# Side-chain preferences of a nanobody against molybdopterin converting factor

The starting design is a 120-residue nanobody (VHH) that lies side-on against molybdopterin converting factor from Ignicoccus, using its framework as well as its three CDR loops. All structures and binding effects here are model predictions, and experiments might show something different.

Target: MKVKVRFYAYLREKIKEKDEFECDCKTAKELFEELLRRYPELQREREEYKDSGLELGVLINGRDWRHLGEIEGDEVKVSVFPPAAGG

Starting design: EVQLVESGGGLVQPGRSLTLSCAASGFISDDDLYGWYRQAPGKQRELVAAIVDDSVYQIDSVRGRFTISRDNAKNSIYLQMNSLRPEDTALYYCARISDDFDASPYKTYWGQGTQVTVSS

Structure prediction before any mutation:
Amino acid sequence: MKVKVRFYAYLREKIKEKDEFECDCKTAKELFEELLRRYPELQREREEYKDSGLELGVLINGRDWRHLGEIEGDEVKVSVFPPAAGG
Amino acid sequence: EVQLVESGGGLVQPGRSLTLSCAASGFISDDDLYGWYRQAPGKQRELVAAIVDDSVYQIDSVRGRFTISRDNAKNSIYLQMNSLRPEDTALYYCARISDDFDASPYKTYWGQGTQVTVSS
Repeated sequence: MKVKVRFYAYLREKIKEKDEFECDCKTAKELFEELLRRYPELQREREEYKDSGLELGVLINGRDWRHLGEIEGDEVKVSVFPPAAGG
Repeated sequence: EVQLVESGGGLVQPGRSLTLSCAASGFISDDDLYGWYRQAPGKQRELVAAIVDDSVYQIDSVRGRFTISRDNAKNSIYLQMNSLRPEDTALYYCARISDDFDASPYKTYWGQGTQVTVSS
């Protein structure tokens, strides 16, 4: 599937505003793991929030990845944003 | 520039409801991320709920209880808070995280905050 990802807030500066890539992903969990692999900055952000219990905001086709199973379609839209205000 | 003004906070008993409102002084865009954040004493300002285009997000602790919405005609963002709990006590901020067209660094616009206190 073709993935179109957009990063919000301070993630735009640490990573980039937008990107596109191909993923052989069938589930939201697989796509989330691919995002962490492609954008190592995201894993570093997750480690900063780990003790606070906060998690990255990730919407896949407008739905929270944590409550989404299989992804349908040839194209998927992803929005990524931090769970806390940066500084 | 953009100004955001929150209202609707207050002191309520557990289990009650509140509706927070955020009035924007400027044009609101479907492409921007709008969010409600909250800050309890000694904690970071944390995302509670967000809306971009027709998509909504809320953190797990408020899922099913809080609903974010946007009214473009009134330049307003809302947070409906139901089944309030003491842990929801915080200063609530409306935010616009602009993706702005001039390729500038991201810019976040904040309101002054509205206090929500949930206590017996």

Numbering runs sequentially along each chain and follows no antibody scheme. Binder L33, L47, A50, V52 and Y57 cover a strand surface around target Y8, L59 and F81, with binder S55 against target G62. The backbones of binder R45 and L47 hydrogen-bond to those of target A85 and P83, and binder D60 forms a salt bridge with target R66. In CDR3, D99 pairs with target R6 and R12, while Y106 rests on target A9, Y10 and E13.

Each design is made from the best one so far, called the parent, and compared with it.

## 1. Y57W

With Y57W, the interaction with the target is predicted to benefit. In CDR2, the tyrosine lies on target G57, L59, D64 and F81 and hydrogen-bonds to target R66. Tryptophan covers the same residues but bonds to target D64, while the backbone of binder Q58 takes up R66. The larger ring probably fills more of the space over the target glycine, which has no side chain. This design becomes the parent.

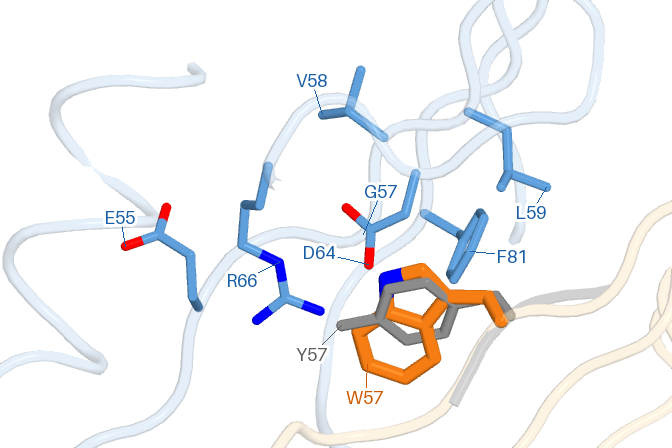
Y57W, with the old side chain in gray, the new in orange, and target residues including G57, L59, D64 and F81 in blue. These views use one predicted model apiece and draw its polar contacts as dashes; a bond that most other predictions lack is treated as absent in the text.

## 2. W57Y and P105D

Of the parent and the W57Y/P105D variant, the better predicted binder is the parent, by far. The variant cannot be placed reliably, so its contacts are unknown. Besides giving up the tryptophan, it replaces a CDR3 proline lying against target E13 with an acid. Repulsion or a looser loop could contribute, but the two edits cannot be separated.

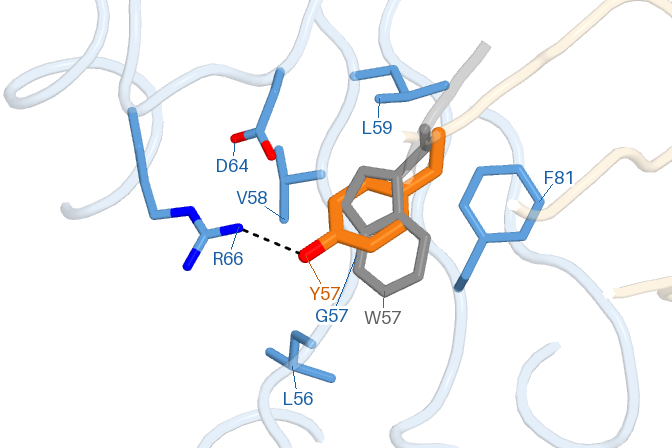
W57Y beside target G57, L59, D64, R66 and F81.

## 3. D31V and S98E

Under D31V and S98E, interaction with the target is expected to be strongly disfavoured. In the parent, D31 of CDR1 forms a salt bridge with target R6, and S98 of CDR3 only grazes target R12. No dependable arrangement emerges for the variant. Valine cannot keep the salt bridge and glutamate may crowd the loop, so either edit could be responsible.

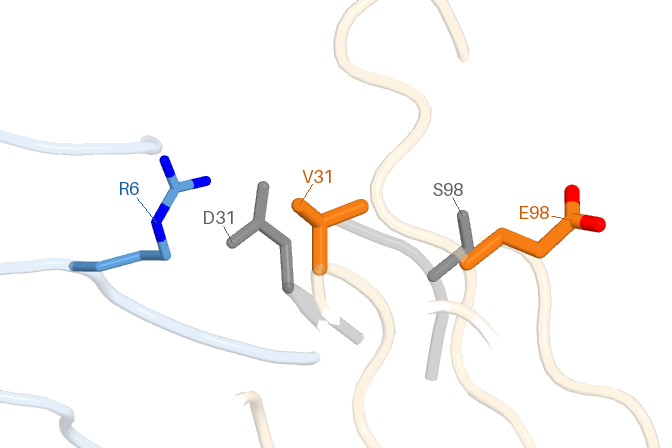
D31V and S98E with target R6.

## 4. D100W and Y106M

The modelled interaction suffers greatly with the CDR3 edits D100W and Y106M. Where D100 merely brushes target R12, tryptophan lies on target A9 and A85 and makes a backbone hydrogen bond with target Y10. Methionine, however, keeps none of the hold that Y106 has on target A9, Y10 and E13. Binder D31 and D99 also lose their salt bridges to target R6, and binder I97 leaves A9. The new contacts apparently fail to repay these losses.

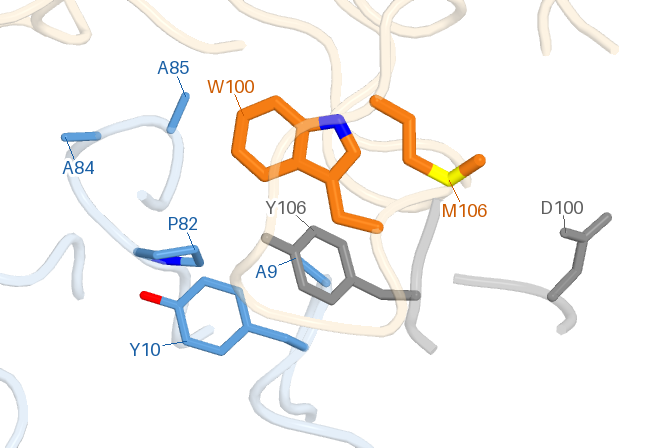
D100W and Y106M near target A9, Y10 and A85, with the old binder laid onto the new pose.

## 5. S104N

Between the parent and the S104N variant, the parent is predicted to bind better. Neither side chain at this CDR3 position touches the target consistently. The salt bridge from binder D31 to target R6 disappears, which may reflect an indirect effect, but local contacts do not explain the result.

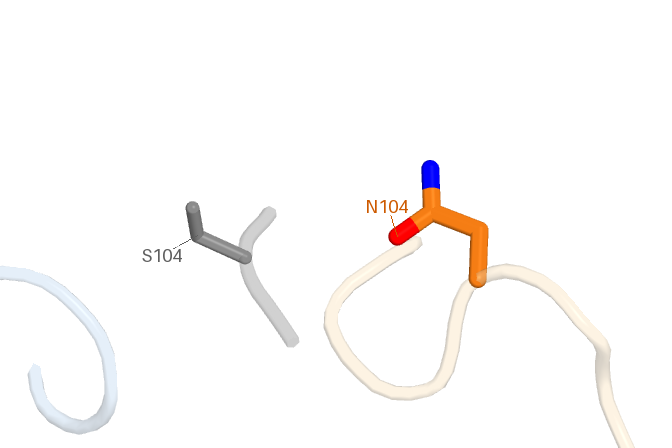
S104N, with the old binder laid onto the new pose and no target residue close enough to draw.

## 6. S98D and Y106F

With S98D and Y106F, binding is computed to be disfavoured. Binder position 98 trades a glancing contact with target R12 for packing against target Y8. Phenylalanine stays on target A9 and Y10 but loses the packing and backbone hydrogen bond to E13. The salt bridges from binder D31 to target R6 and from binder D99 to target R12 also go, perhaps outweighing the relief of D99 moving away from the like charge of target E17.

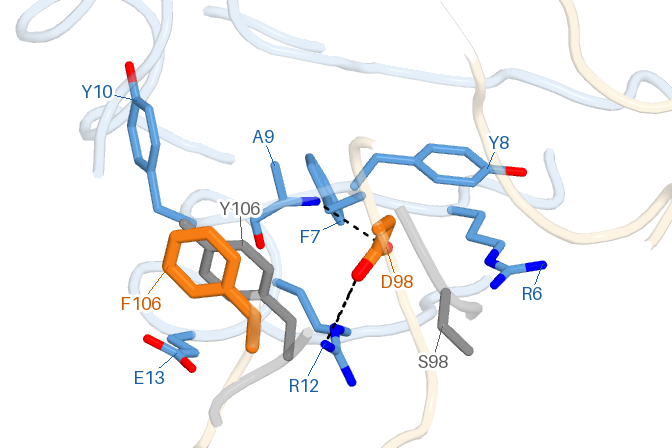
S98D and Y106F among target Y8, A9, Y10, R12 and E13.

## 7. I97Y and F101W

The predicted interaction suffers when CDR3 carries I97Y and F101W. Tyrosine sits on target A9 just as isoleucine does, and tryptophan loses the faint contact of F101 with target R12 and E17. The added bulk thus finds no new partner, and binder D31 again loses its salt bridge to target R6.

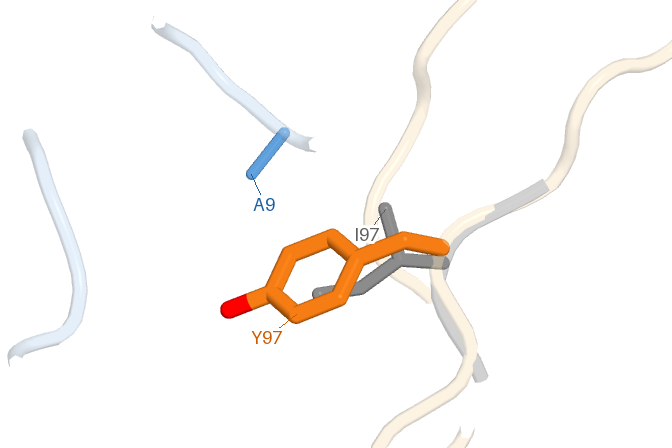
I97Y beside target A9.

## 8. D100T and D102Y

Of the parent and the D100T/D102Y variant, the better predicted binder is the variant. The marginal contact of binder position 100 with target R12 becomes a backbone hydrogen bond, and position 102, previously free, just reaches target K4. Binder D99 also no longer sits close to target E17. Removing two acids may help CDR3 settle near target E13 and E17, although neither edit can be credited alone. Both are carried forward.

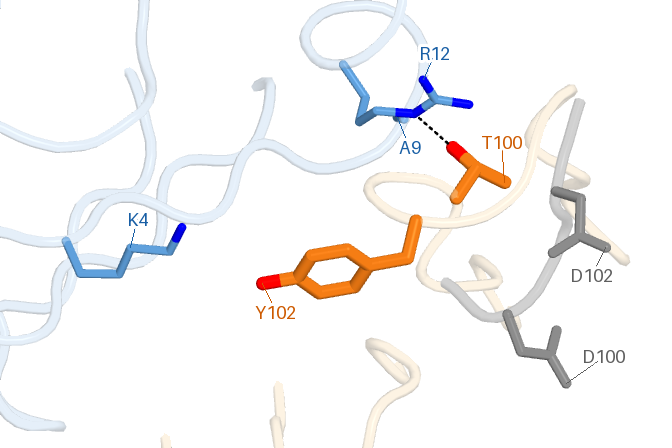
D100T and D102Y with target K4, A9 and R12, the old binder laid onto the new pose.

## 9. W57Y and Y102D

Under the reversions W57Y and Y102D, the interaction is expected to be disfavoured. Tyrosine covers the same patch as tryptophan and regains its hydrogen bond to target R66, but binder Q58 loses its own, and binder A50 parts from target F81. Aspartate at 102 gives up the light touch on target K4, and binder D99 returns close to target E17. The cost may arise in either loop.

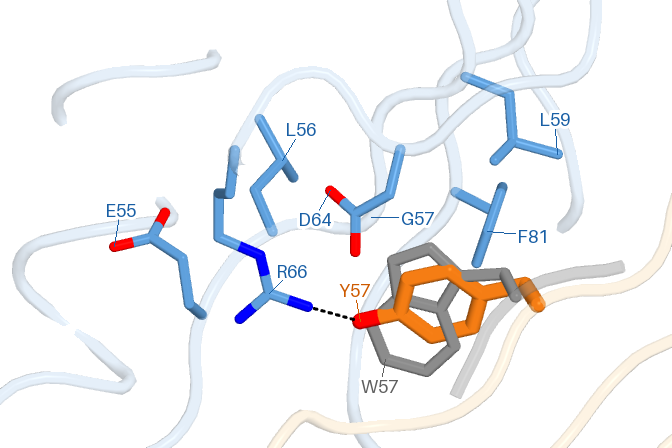
W57Y with target G57, L59, D64, R66 and F81.

## 10. S104R

The modelled interaction is essentially unaffected by S104R. In this parent the serine skims target R12 and E13, whereas arginine brings a positive charge close to R12. A long, flexible side chain at the edge of the interface may soften that repulsion. The parent is kept.

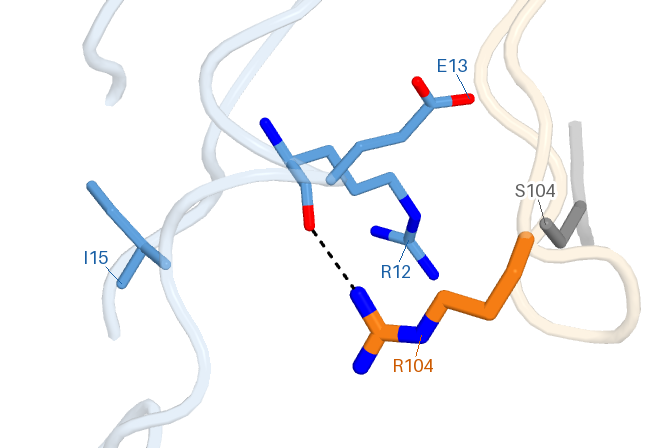
S104R near target R12, E13 and I15.

## 11. I59A and D99Y

Between the parent and the I59A/D99Y variant, the variant is predicted to bind better. In CDR2, alanine drops a slight contact with target R66. In CDR3, tyrosine exchanges a salt bridge with target R6 for packing on R6 and Y8, and binder I97 also reaches Y8. Binder D60 loses both its hydrogen bond to target H67 and its closeness to the like charge of target D64. Broader packing and reduced repulsion are both plausible causes, and the two edits pass together into the new parent.

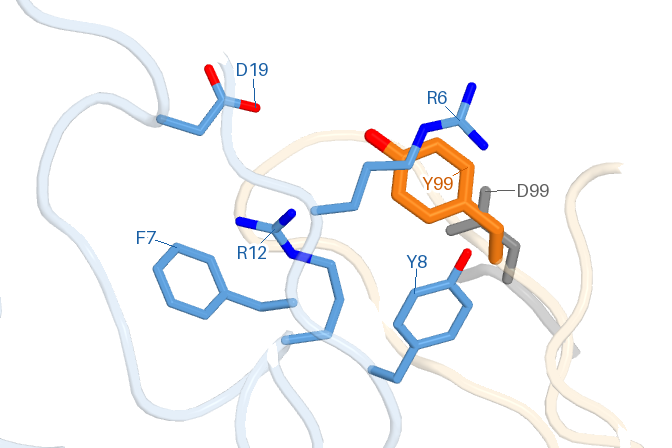
D99Y among target R6, F7, Y8 and R12.

## 12. S55K and P105E

With S55K and P105E, binding is computed to be heavily disfavoured, and the variant has no trustworthy placement. In the parent, S55 of CDR2 fits against target G62, and P105 lightly touches target E13. Lysine may be too long for the first site, while glutamate removes the proline's rigidity and adds an acid near E13.

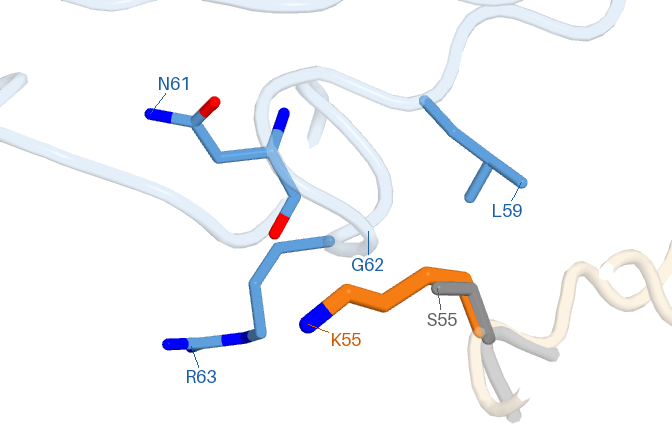
S55K near target L59, N61, G62 and R63, with the variant laid onto the parent's pose.

## 13. S55L

The predicted interaction suffers severely from S55L alone. The binder adopts a different pose, in which leucine lies on target Y8, L59, S79 and F81 instead of G62. A likely reading is that the close approach to the glycine requires a small residue. Hydrophobic contacts gained by one side chain can be a poor exchange when the whole binder moves.

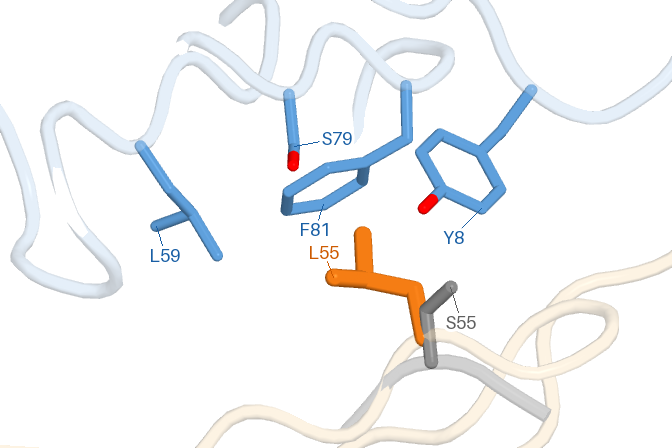
S55L with target Y8, L59, S79 and F81, the old binder laid onto the new pose.

## 14. W57Y and Y99D

Of the parent and the W57Y/Y99D variant, the parent is expected to be the better binder. Position 57 keeps its packing partners, but binder A50 loses target F81, as in design 9. Aspartate at 99 replaces packing on target R6 and Y8 with a salt bridge to target R12, and binder D31 gains a backbone hydrogen bond to R6. These polar gains seem not to cover the lost packing.

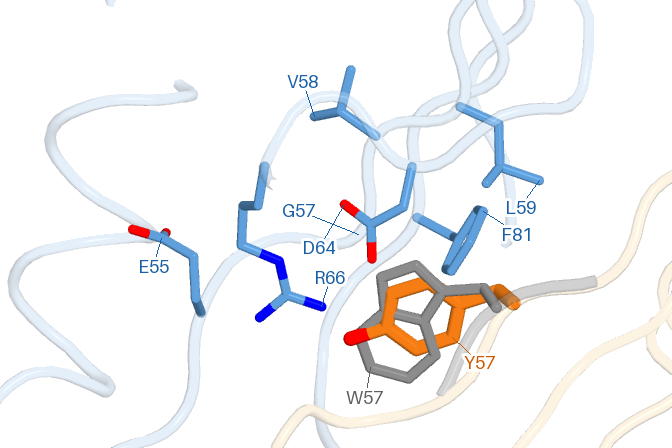
W57Y against target G57, L59, D64 and F81.

## 15. L33I and Y106H

Under L33I and Y106H, interaction is predicted to be strongly disfavoured, and no reliable complex is obtained. In the parent, L33 of CDR1 lies against target Y8 and F81, while Y106 covers target A9, Y10 and E13. Isoleucine branches closer to the backbone than leucine, and histidine is smaller and more polar than tyrosine, so either could spoil a close fit.

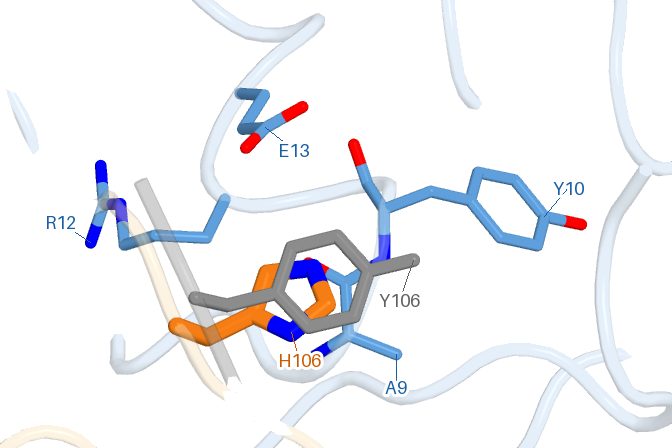
Y106H near target A9, Y10, R12 and E13, with the variant laid onto the parent's pose.

## 16. Y102E and Y106F

The computed interaction is about the same with Y102E and Y106F. Glutamate gives up the packing and hydrogen bond of Y102 with target K16 and scarcely reaches target R12, but the backbones of binder T100 and F101 gain bonds to R12. Phenylalanine keeps all the contacts of Y106. This suggests that the hydroxyl is dispensable, and that the loss in design 6 owes more to S98D or to the different parent. Neither edit is retained.

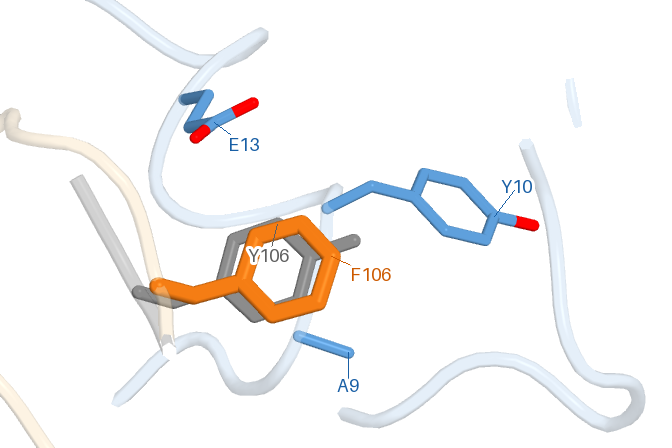
Y106F against target A9, Y10 and E13.

## 17. Y99N

Between the parent and the Y99N variant, neither is clearly the better predicted binder. Asparagine still lies on target R6 and Y8 and adds a hydrogen bond to target R12, as does the backbone of binder T100, while binder I97 loses Y8. Hydrogen bonding appears to compensate for the missing ring. The parent keeps its tyrosine.

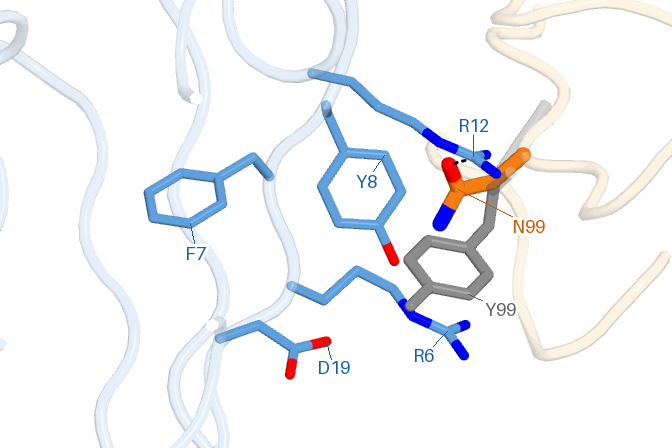
Y99N among target R6, F7, Y8 and R12.

## 18. L33I and Y102R

With L33I and Y102R, binding is expected to be sharply disfavoured, and the variant's position on the target is unresolved. The edits replace the leucine on target Y8 and F81 and the tyrosine on target K16, where arginine could meet repulsion. Because design 15 shares both L33I and this outcome, suspicion falls on the isoleucine, though it is never tested alone.

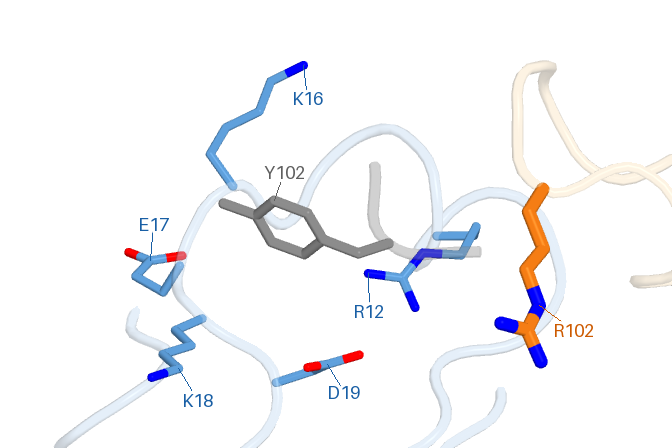
Y102R near target R12, K16, E17 and K18, with the variant laid onto the parent's pose.

## The best design and what the target favours

Design 11 is the best overall. It carries Y57W, I59A, D99Y, D100T and D102Y, and is predicted to bind far better than the start.

Final design: EVQLVESGGGLVQPGRSLTLSCAASGFISDDDLYGWYRQAPGKQRELVAAIVDDSVWQADSVRGRFTISRDNAKNSIYLQMNSLRPEDTALYYCARISYTFYASPYKTYWGQGTQVTVSS

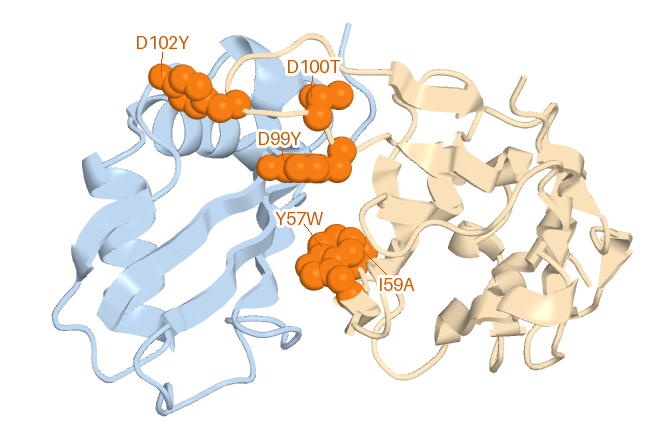
The whole final complex, with the target in pale blue, the binder in pale orange, and side chains that differ from the start as orange spheres.

The predictions favour a binder that covers the strand surface around target Y8, L59 and F81 with closely fitting hydrophobic side chains. Tryptophan is preferred to tyrosine at binder position 57, the only gain traced to a single edit, and leucine is the safer choice at 33. Position 55 appears to need a small residue against target G62. The framework's backbone bonds to target P83 and A85 and the salt bridge from binder D60 to target R66 appear in both the starting and final designs, although no edit tests them directly.

Binder D31 seems worth keeping, since its salt bridge to target R6 is missing from several designs with weaker predicted binding. In CDR3, the predictions lean towards fewer acids: tyrosine or asparagine at 99 against target R6 and Y8, and threonine at 100. Position 102 is less demanding, with glutamate matching tyrosine in one paired edit. Position 106 favours a six-membered aromatic ring on target A9, Y10 and E13, either tyrosine or, in a suitable loop, phenylalanine.

The predictions argue against bulk at binder position 55 and asparagine at 104. With less certainty, because these edits come only in pairs, they also discourage isoleucine at 33, acids at 98 or 105, larger aromatics at 97, 100 and 101, and methionine or histidine at 106.